# Editing a nanobody against a Bacillales helix-turn-helix protein

The target is a helix-turn-helix protein from Bacillales.

Target sequence: MFGLGKPRSKFGKWLDKKGIKQQWVAEKSKVSRGTISQLAIDDSRSPTYKNAVKLIKVLREIDPSIRADQFWDI

Starting nanobody, numbered sequentially like the target: QVQLQESGGGLVQAGGSLRLSCAASGQTSSLKARGWFRQAPGKEREFVALILSRNGKTYYADSVQGRFTISRDNAETTVYLQMNSLKPEDTAVYYCAAISSSDVFLPEFWSYWGQGTQVTVSS

Co-folded model of the target and the binder:
């Protein structure tokens, strides 16, 4: 179940599949909720290096096999 | 399997410019990214810039954005760091680095490193 009425990027779909709320990601990673929302709906939007590092570290706490190239063009 | 050699470091006045070079040899076709990190005395090594092999996309640390430019030659054997508008806080040993996996945003996964070249910015 994707989108909840919104388009979803690969990143957004992954969060939905794992049942992870965007607010929780914002709190754990210290990346703004707005940035996470944009990344979750737009595959063409890449994070800054700083934000990518923060996000990947948080996601790997959930799934240690996570790689950035699953979500973003590397 | 990959050897990296930096050059171009030195002493420069604040506001000045310096260009670092990093030559790579060995199995360079396996690299996913090349980049620069730096370490000032008493501080942890920090990311400066990277360039992706596949598409040439660049990423920069916030502290250098707009002042530093990473680039590569057409043969992709040499990666450069053009450093403009240098500040005393840019003083550090600069390391060229490379990674052969897609874990480019995990600094601990960068496995190839040069010896470092000193950049000193005087006020």

Every structure and binding effect described here is inferred by computation, not measured.

## Leu50Phe/Tyr59Phe/Phe105Trp

What happens when the aromatic content of the binder's CDR2 and CDR3 changes?

Prediction: Computed binding drops sharply from the starting design. Originally, all three residues lean on the target's helical Tyr49, and Phe105 also reaches target Ala52, Val53, Ala68 and Ile74. The variant has no reliable bound structure. Tryptophan may be too bulky here, but the edits cannot be judged separately.

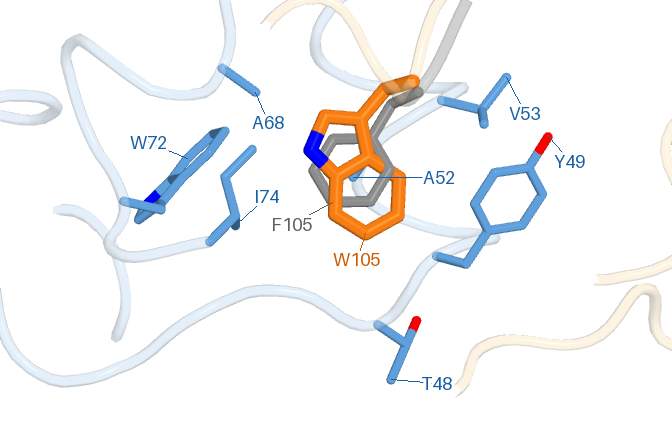
Phe105Trp near target Tyr49, Ala52, Val53 and Ile74, with the old side chain gray, the new one orange and target residues blue. Each close-up shows one of several predicted models, with close polar atoms joined by dashes; only those that persist from model to model count as bonds in the text.

## Leu52Gly

How does the binder respond to losing a CDR2 side chain?

Prediction: It ranks better, and this variant becomes the incumbent. Leu52 rests against target Ile74, which glycine only grazes. Binder Lys57 now meets target Asp73 and Ile74, and binder Tyr59 meets target Ser46, although binder Asn55 loses its hydrogen bond to Asp73. Removing the leucine may let CDR2 settle more closely around the end of the target chain.

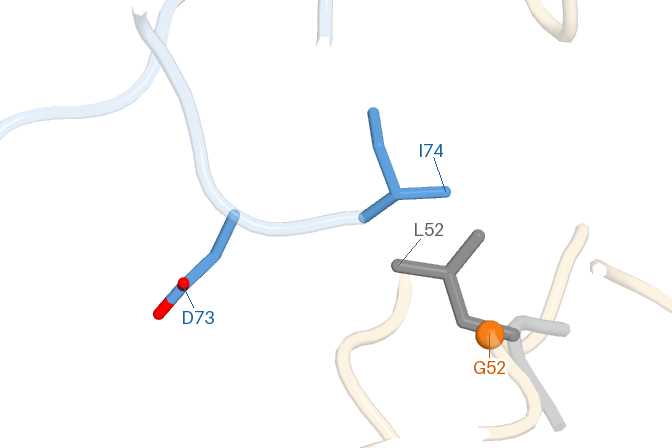
Leu52Gly beside target Asp73 and Ile74.

## Leu50Trp/Lys57Gln

What comes of a larger side chain and a lost charge in CDR2?

Prediction: The pair is predicted to be strongly deleterious. Trp50 keeps leucine's contact with target Tyr49 and extends to Ile74, while binder Phe105 loses Ile74, suggesting that the new ring crowds it. Gln57 stays against target Asp73 and Ile74 but lacks lysine's charge and its hydrogen bond to Ser46. Either edit could be responsible.

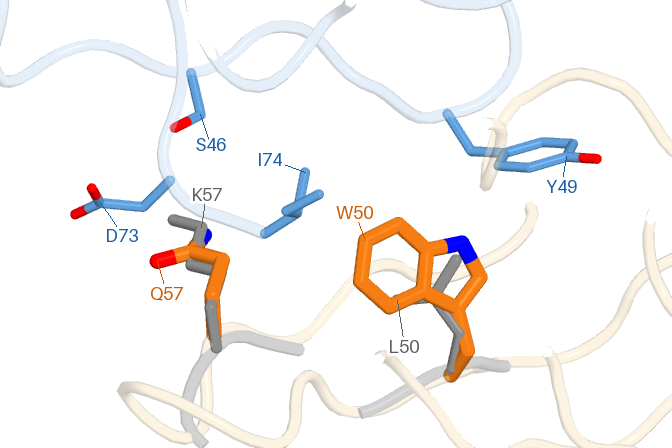
Leu50Trp and Lys57Gln with target Ser46, Tyr49, Asp73 and Ile74.

## Tyr59Thr

Can threonine stand in for this CDR2 tyrosine?

Prediction: Predicted affinity decreases steeply. Tyr59 lies against target Ser46 and Tyr49 and hydrogen-bonds to the backbone of Asp73. With threonine, no dependable complex emerges. Both residues carry a hydroxyl, but threonine probably lacks the reach and broad surface needed to span these parts of the target.

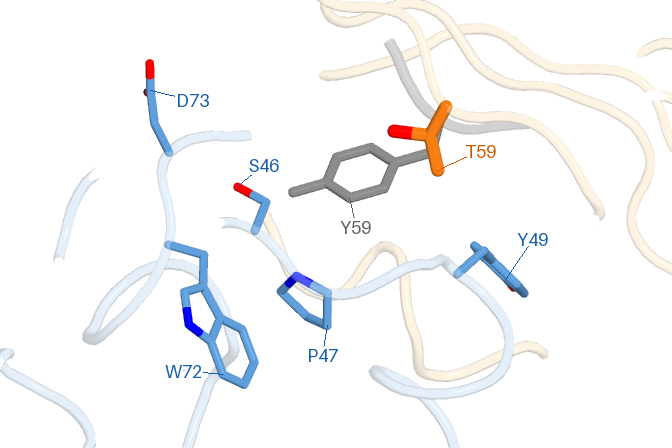
Tyr59Thr among target Ser46, Pro47, Tyr49, Trp72 and Asp73.

## Ser102Gly/Asp103Asn

What follows when CDR3 gives up a hydroxyl and a negative charge?

Prediction: Computed binding goes up, making this the incumbent. Gly102 surrenders serine's hydrogen bond to target Asp69 and just brushes Arg67. Position 103 trades a salt bridge with target Arg60 for hydrogen bonds to the backbone of Ile66 and Ala68, plus contact with Arg67.

Elsewhere, binder Phe109 meets Arg60, and binder Lys32 forms a salt bridge with Asp69 while approaching the like-charged Arg67. Binder Lys57 loses its bond to Ser46. A flexible glycine and a neutral amide may fit this target loop better, though their shares of the gain are unknown.

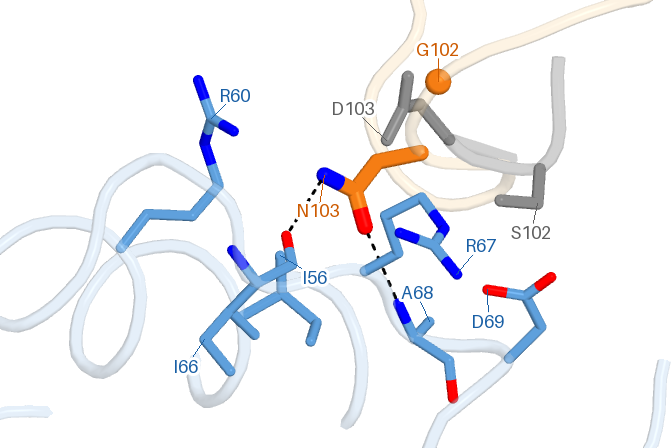
Ser102Gly and Asp103Asn near target Arg60, Ile66, Arg67, Ala68 and Asp69.

## Trp110Tyr

Does a smaller aromatic residue late in CDR3 matter?

Prediction: The edit is predicted to be neutral, and the incumbent stays. Neither residue makes steady contact with the target. Binder Asn55 gains a backbone hydrogen bond with target Ile74, while binder Phe105 loses touch with Val53 and Ile74. These indirect shifts may offset each other.

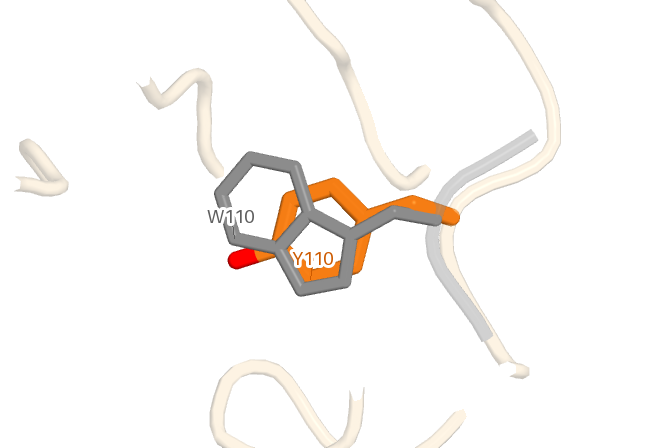
Trp110Tyr, with no target residue close enough to draw.

## Gly52Asp/Tyr59Leu/Phe105Leu

How does the binder fare with an acid in CDR2 and leucines replacing rings in CDR2 and CDR3?

Prediction: It ranks far worse, and its placement on the target becomes uncertain. Leucine cannot reproduce Tyr59's hydrogen bond to the target's Asp73 backbone, and offers less surface than Phe105 to the patch around Tyr49. Asp52 may also put unwelcome charge near target Ile74. None of these effects is isolated.

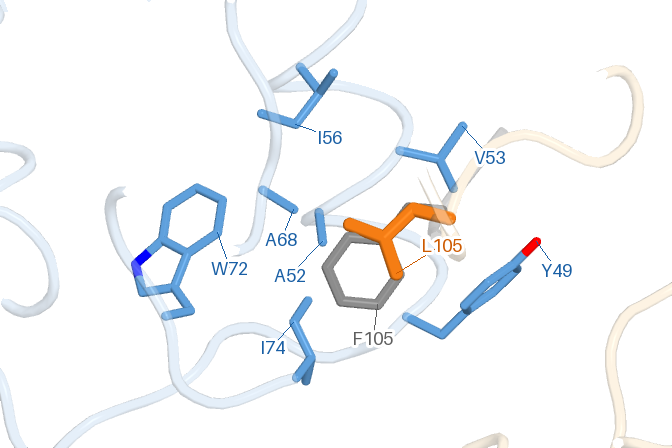
Phe105Leu amid target Tyr49, Ala52, Val53, Ala68 and Ile74.

## Phe105Leu/Leu106Thr/Pro107Thr

What does rewriting a hydrophobic stretch of CDR3 do?

Prediction: Computed binding falls a long way. In the incumbent, Phe105 covers the target's hydrophobic patch, Leu106 lies along the target helix at Ile56, Lys57 and Arg60, and Pro107 skims target Tyr49. The variant yields no trustworthy complex. Reduced nonpolar surface and the loss of proline's rigidity are both plausible causes.

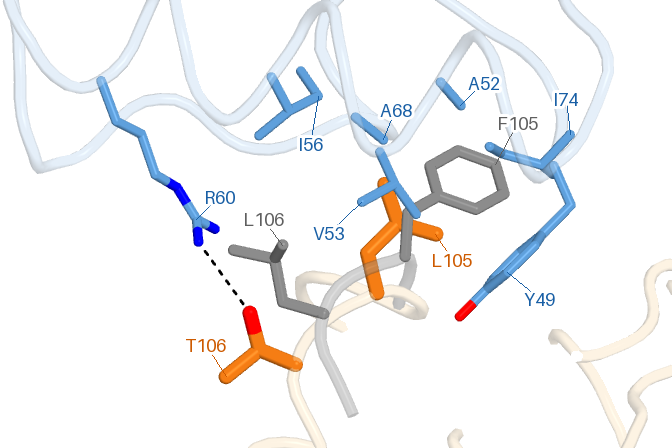
Phe105Leu and Leu106Thr facing target Tyr49, Val53, Ile56 and Arg60.

## Gly52Glu/Tyr59Ile/Asn103Gly

What if CDR2 takes an acid and a branched residue while CDR3 gains a glycine?

Prediction: The combination is predicted to be very harmful, and no binding arrangement is well supported. Isoleucine lacks Tyr59's ring and hydroxyl, glycine lacks the amide that bonds to the target's Ile66 and Ala68 backbone, and glutamate adds bulk near target Ile74. Given the Tyr59Thr result, losing the tyrosine might be enough.

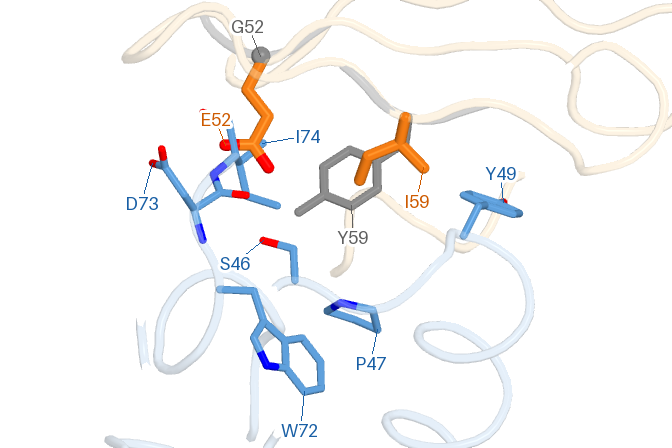
Tyr59Ile and Gly52Glu, overlaid on the earlier design's pose, near target Tyr49, Asp73 and Ile74.

## Lys57Tyr/Gly102Gln/Asn103Phe

What is the effect of bulkier residues in CDR2 and CDR3?

Prediction: Predicted affinity decreases. Tyr57 retains contact with target Asp73 and Ile74 and adds a hydrogen bond to Asp73, while Gln102 rests more fully on target Arg67. Phe103, however, loses asparagine's bonds and only grazes target Arg60, Pro64 and Ile66.

Binder Pro107 gains target Val53, but binder Lys32 leaves Asp69 and Arg67, and Phe109 leaves Arg60. The added bulk may push CDR3 out of its earlier fit.

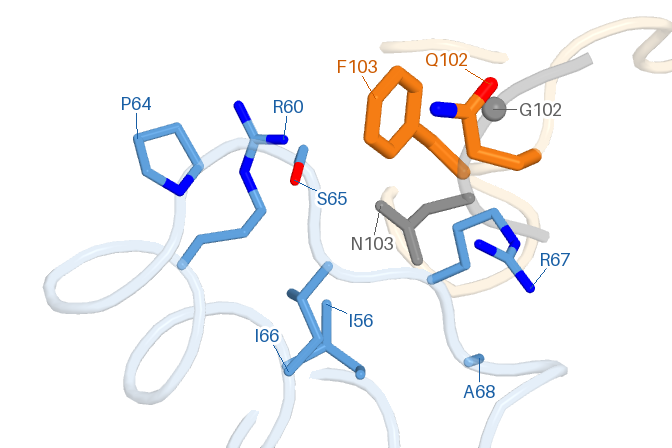
Asn103Phe and Gly102Gln beside target Arg60, Pro64, Ile66 and Arg67.

## Lys57Thr/Tyr59Pro/Leu106Pro

How do a threonine and two prolines affect CDR2 and CDR3?

Prediction: The variant ranks much worse and has no credible docked structure. The edits remove the side chains that meet target Asp73 and Ile74, Ser46 and Tyr49, and the helix around Ile56. Proline also restricts the backbone and cannot donate a backbone hydrogen bond, so the binder's own shape may suffer.

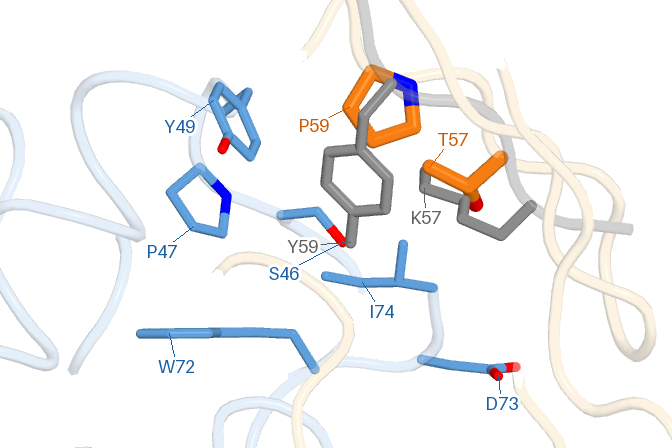
Tyr59Pro and Lys57Thr near target Ser46, Tyr49, Asp73 and Ile74.

## Ser53Arg

What does an extra positive charge in CDR2 do?

Prediction: Computed binding is essentially unchanged, so the edit is not kept. Ser53 has no lasting contact with the target, and arginine only brushes Ile74. Binder Asn55 picks up a backbone hydrogen bond with Ile74, but the arginine forms no salt bridge. This position seems peripheral.

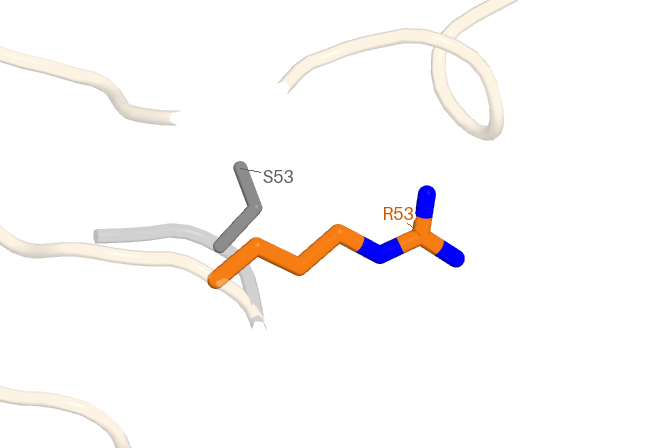
Ser53Arg, with no target residue near enough to be shown.

## Phe105Asn

Can a polar amide take this CDR3 ring's place?

Prediction: The swap is predicted to be severely deleterious. Phe105 touches target Tyr49, Ala52, Val53, Ala68 and Ile74, whereas the asparagine variant cannot be placed reliably. This lone edit isolates the position's importance. A small polar side chain probably leaves the hydrophobic patch uncovered and finds few hydrogen-bond partners there.

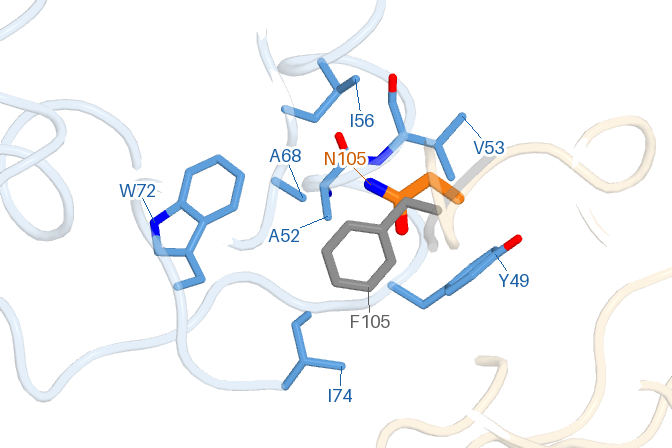
Phe105Asn, superimposed on the earlier design's pose, among target Tyr49, Ala52, Val53, Ala68 and Ile74.

## Asn103Val

How does a small hydrophobic residue compare with asparagine here in CDR3?

Prediction: It ranks about level, leaving the incumbent in place. Valine forfeits the hydrogen bonds to the target's Ile66 and Ala68 backbone, but keeps contact with Arg67 and adds Arg60. Those bonds therefore look replaceable, perhaps by nonpolar contact with the arginine stems. A compact, uncharged side chain may be what matters.

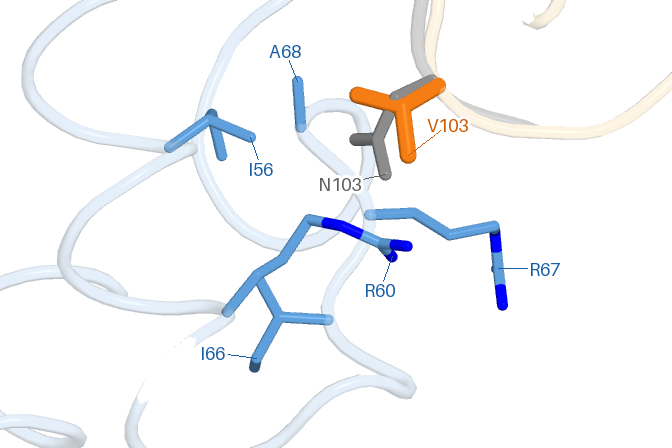
Asn103Val with target Arg60, Ile66, Arg67 and Ala68.

## Asn55Thr

What changes when a CDR2 amide becomes a hydroxyl?

Prediction: The edit is predicted to be harmless but brings no clear gain, and is not carried forward. In the incumbent, Asn55 again hydrogen-bonds to target Asp73. Threonine instead bonds to the backbone of Ile74 through both its side chain and its own backbone. One polar attachment appears to substitute for another.

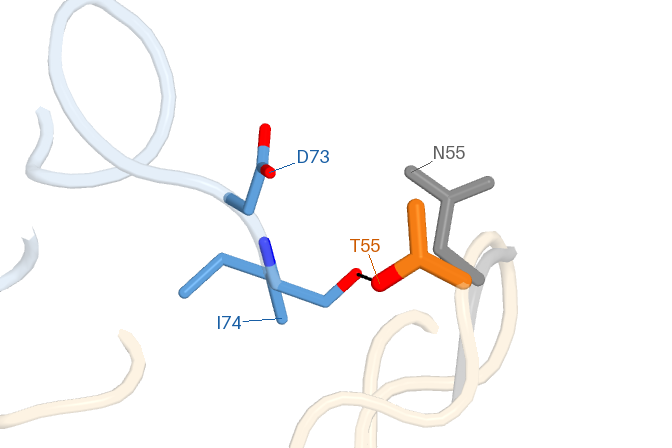
Asn55Thr next to target Asp73 and Ile74.

## Tyr59Arg/Asn103Ala

What results from arginine in CDR2 together with alanine in CDR3?

Prediction: Computed binding goes down heavily, with no convincing bound structure. Arginine is long and can donate hydrogen bonds, but may not reproduce tyrosine's fit against target Ser46, Tyr49 and Asp73. Alanine drops the side-chain bonds to the target's Ile66 and Ala68 backbone. Since valine is tolerated at 103, Tyr59Arg is the likelier cause.

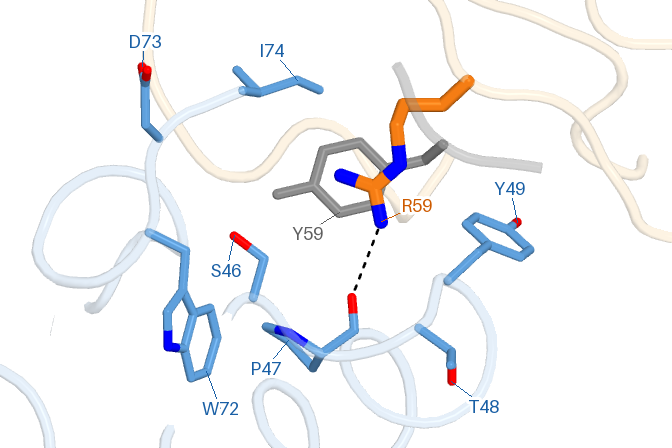
Tyr59Arg surrounded by target Ser46, Pro47, Tyr49, Trp72 and Asp73.

## Ile99Thr/Ser100Arg/Trp110Tyr

What happens when both flanks of CDR3 change?

Prediction: Predicted affinity increases, and the variant takes over as incumbent. None of these positions steadily touches the target, before or after. Backbone-to-backbone hydrogen bonds appear between binder Gly102 and target Asp69, and between binder Asn55 and target Ile74. Binder Lys32 moves away from the like-charged Arg67, while Tyr59 loses target Tyr49 and Phe105 loses Val53.

The edits may reshape CDR3 indirectly, but the contacts do not settle why. Trp110Tyr alone is neutral, so the gain seems to need at least one of the others.

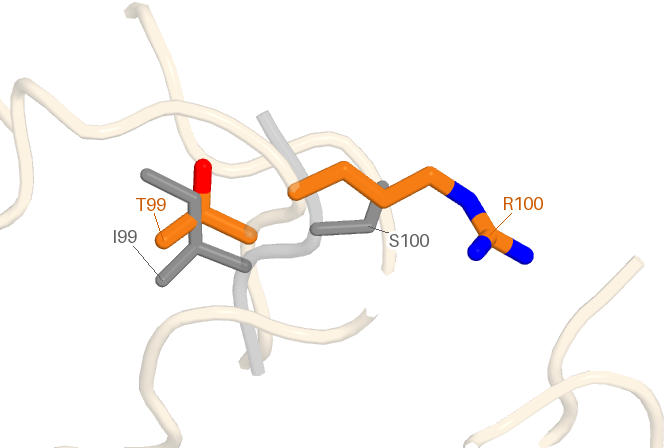
Ile99Thr and Ser100Arg, with no target residue within drawing range.

## Tyr59Lys/Gly102Arg/Phe105Lys

How do added positive charges in CDR2 and CDR3 fare?

Prediction: The variant ranks far below the incumbent, and its binding mode is unresolved. Lysines replace Tyr59, which now hydrogen-bonds to target Ser46 and the Asp73 backbone, and Phe105, which sits against target Tyr49, Ala52 and Ala68. Flexible charged chains probably suit neither site. Arg102 could also disturb glycine's backbone bond with target Asp69, though its own effect is unknown.

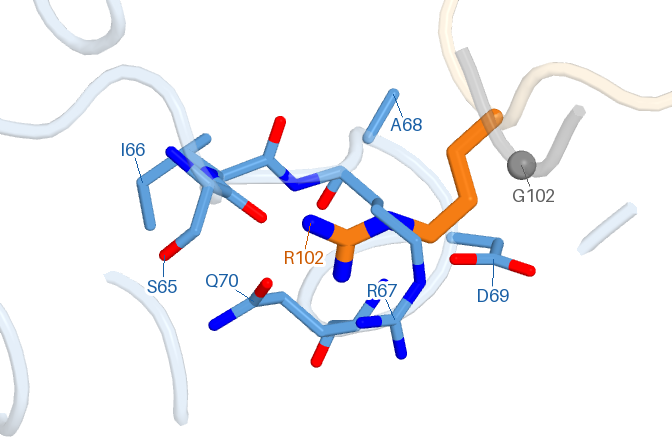
Gly102Arg, laid onto the earlier design's pose, near target Arg67, Ala68 and Asp69.

## The resulting design

The best design overall carries Leu52Gly/Ile99Thr/Ser100Arg/Ser102Gly/Asp103Asn/Trp110Tyr. It ranks far better than the start, and its interface is modelled with confidence.

Final sequence: QVQLQESGGGLVQAGGSLRLSCAASGQTSSLKARGWFRQAPGKEREFVALIGSRNGKTYYADSVQGRFTISRDNAETTVYLQMNSLKPEDTAVYYCAATRSGNVFLPEFYSYWGQGTQVTVSS

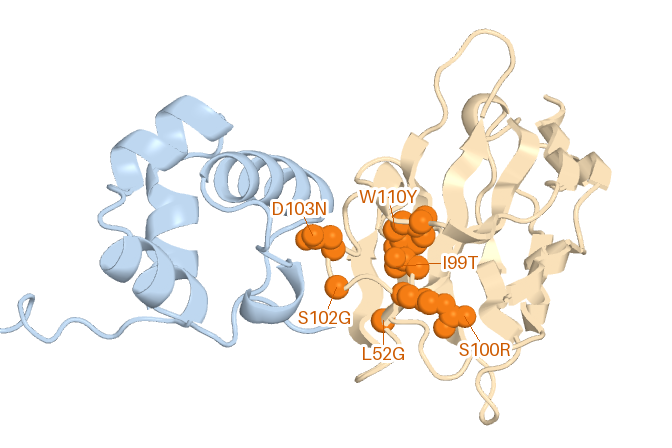
The whole final complex, with the target pale blue, the binder pale orange and side chains that differ from the start as orange spheres.

## What this target wants from a binder

The predictions favor keeping two aromatic anchors on the binder: Phe105 against target Tyr49, Ala52 and Ala68, and Tyr59 bonding to target Ser46 and the Asp73 backbone. Every variant that replaces either ranks far worse, although only Tyr59Thr and Phe105Asn are tested alone.

Hydrophobic binder residues surround these anchors, with Phe47 and Leu50 on target Tyr49, Val104 on Ile74, Leu106 on Ile56 and Lys57, and Phe109 on Arg60. Binder Asp62 forms a salt bridge with target Lys50. These contacts persist in the final model, but none is tested by a single edit.

Near the target's loops, the predictions favor small binder residues: glycine at 52, glycine at 102 paired with a compact neutral asparagine or valine at 103, and polar asparagine or threonine at 55. Binder Lys57 stays beside target Asp73 and Ile74. Thr99, Arg100 and Tyr110 are favored as a group despite making no steady contact.

The changes to avoid are chiefly those that replace an anchor. Combinations that add bulk at binder position 50 or at 102 and 103, put an acid at 52, or replace Leu106 also rank worse, though the individual edits remain unseparated.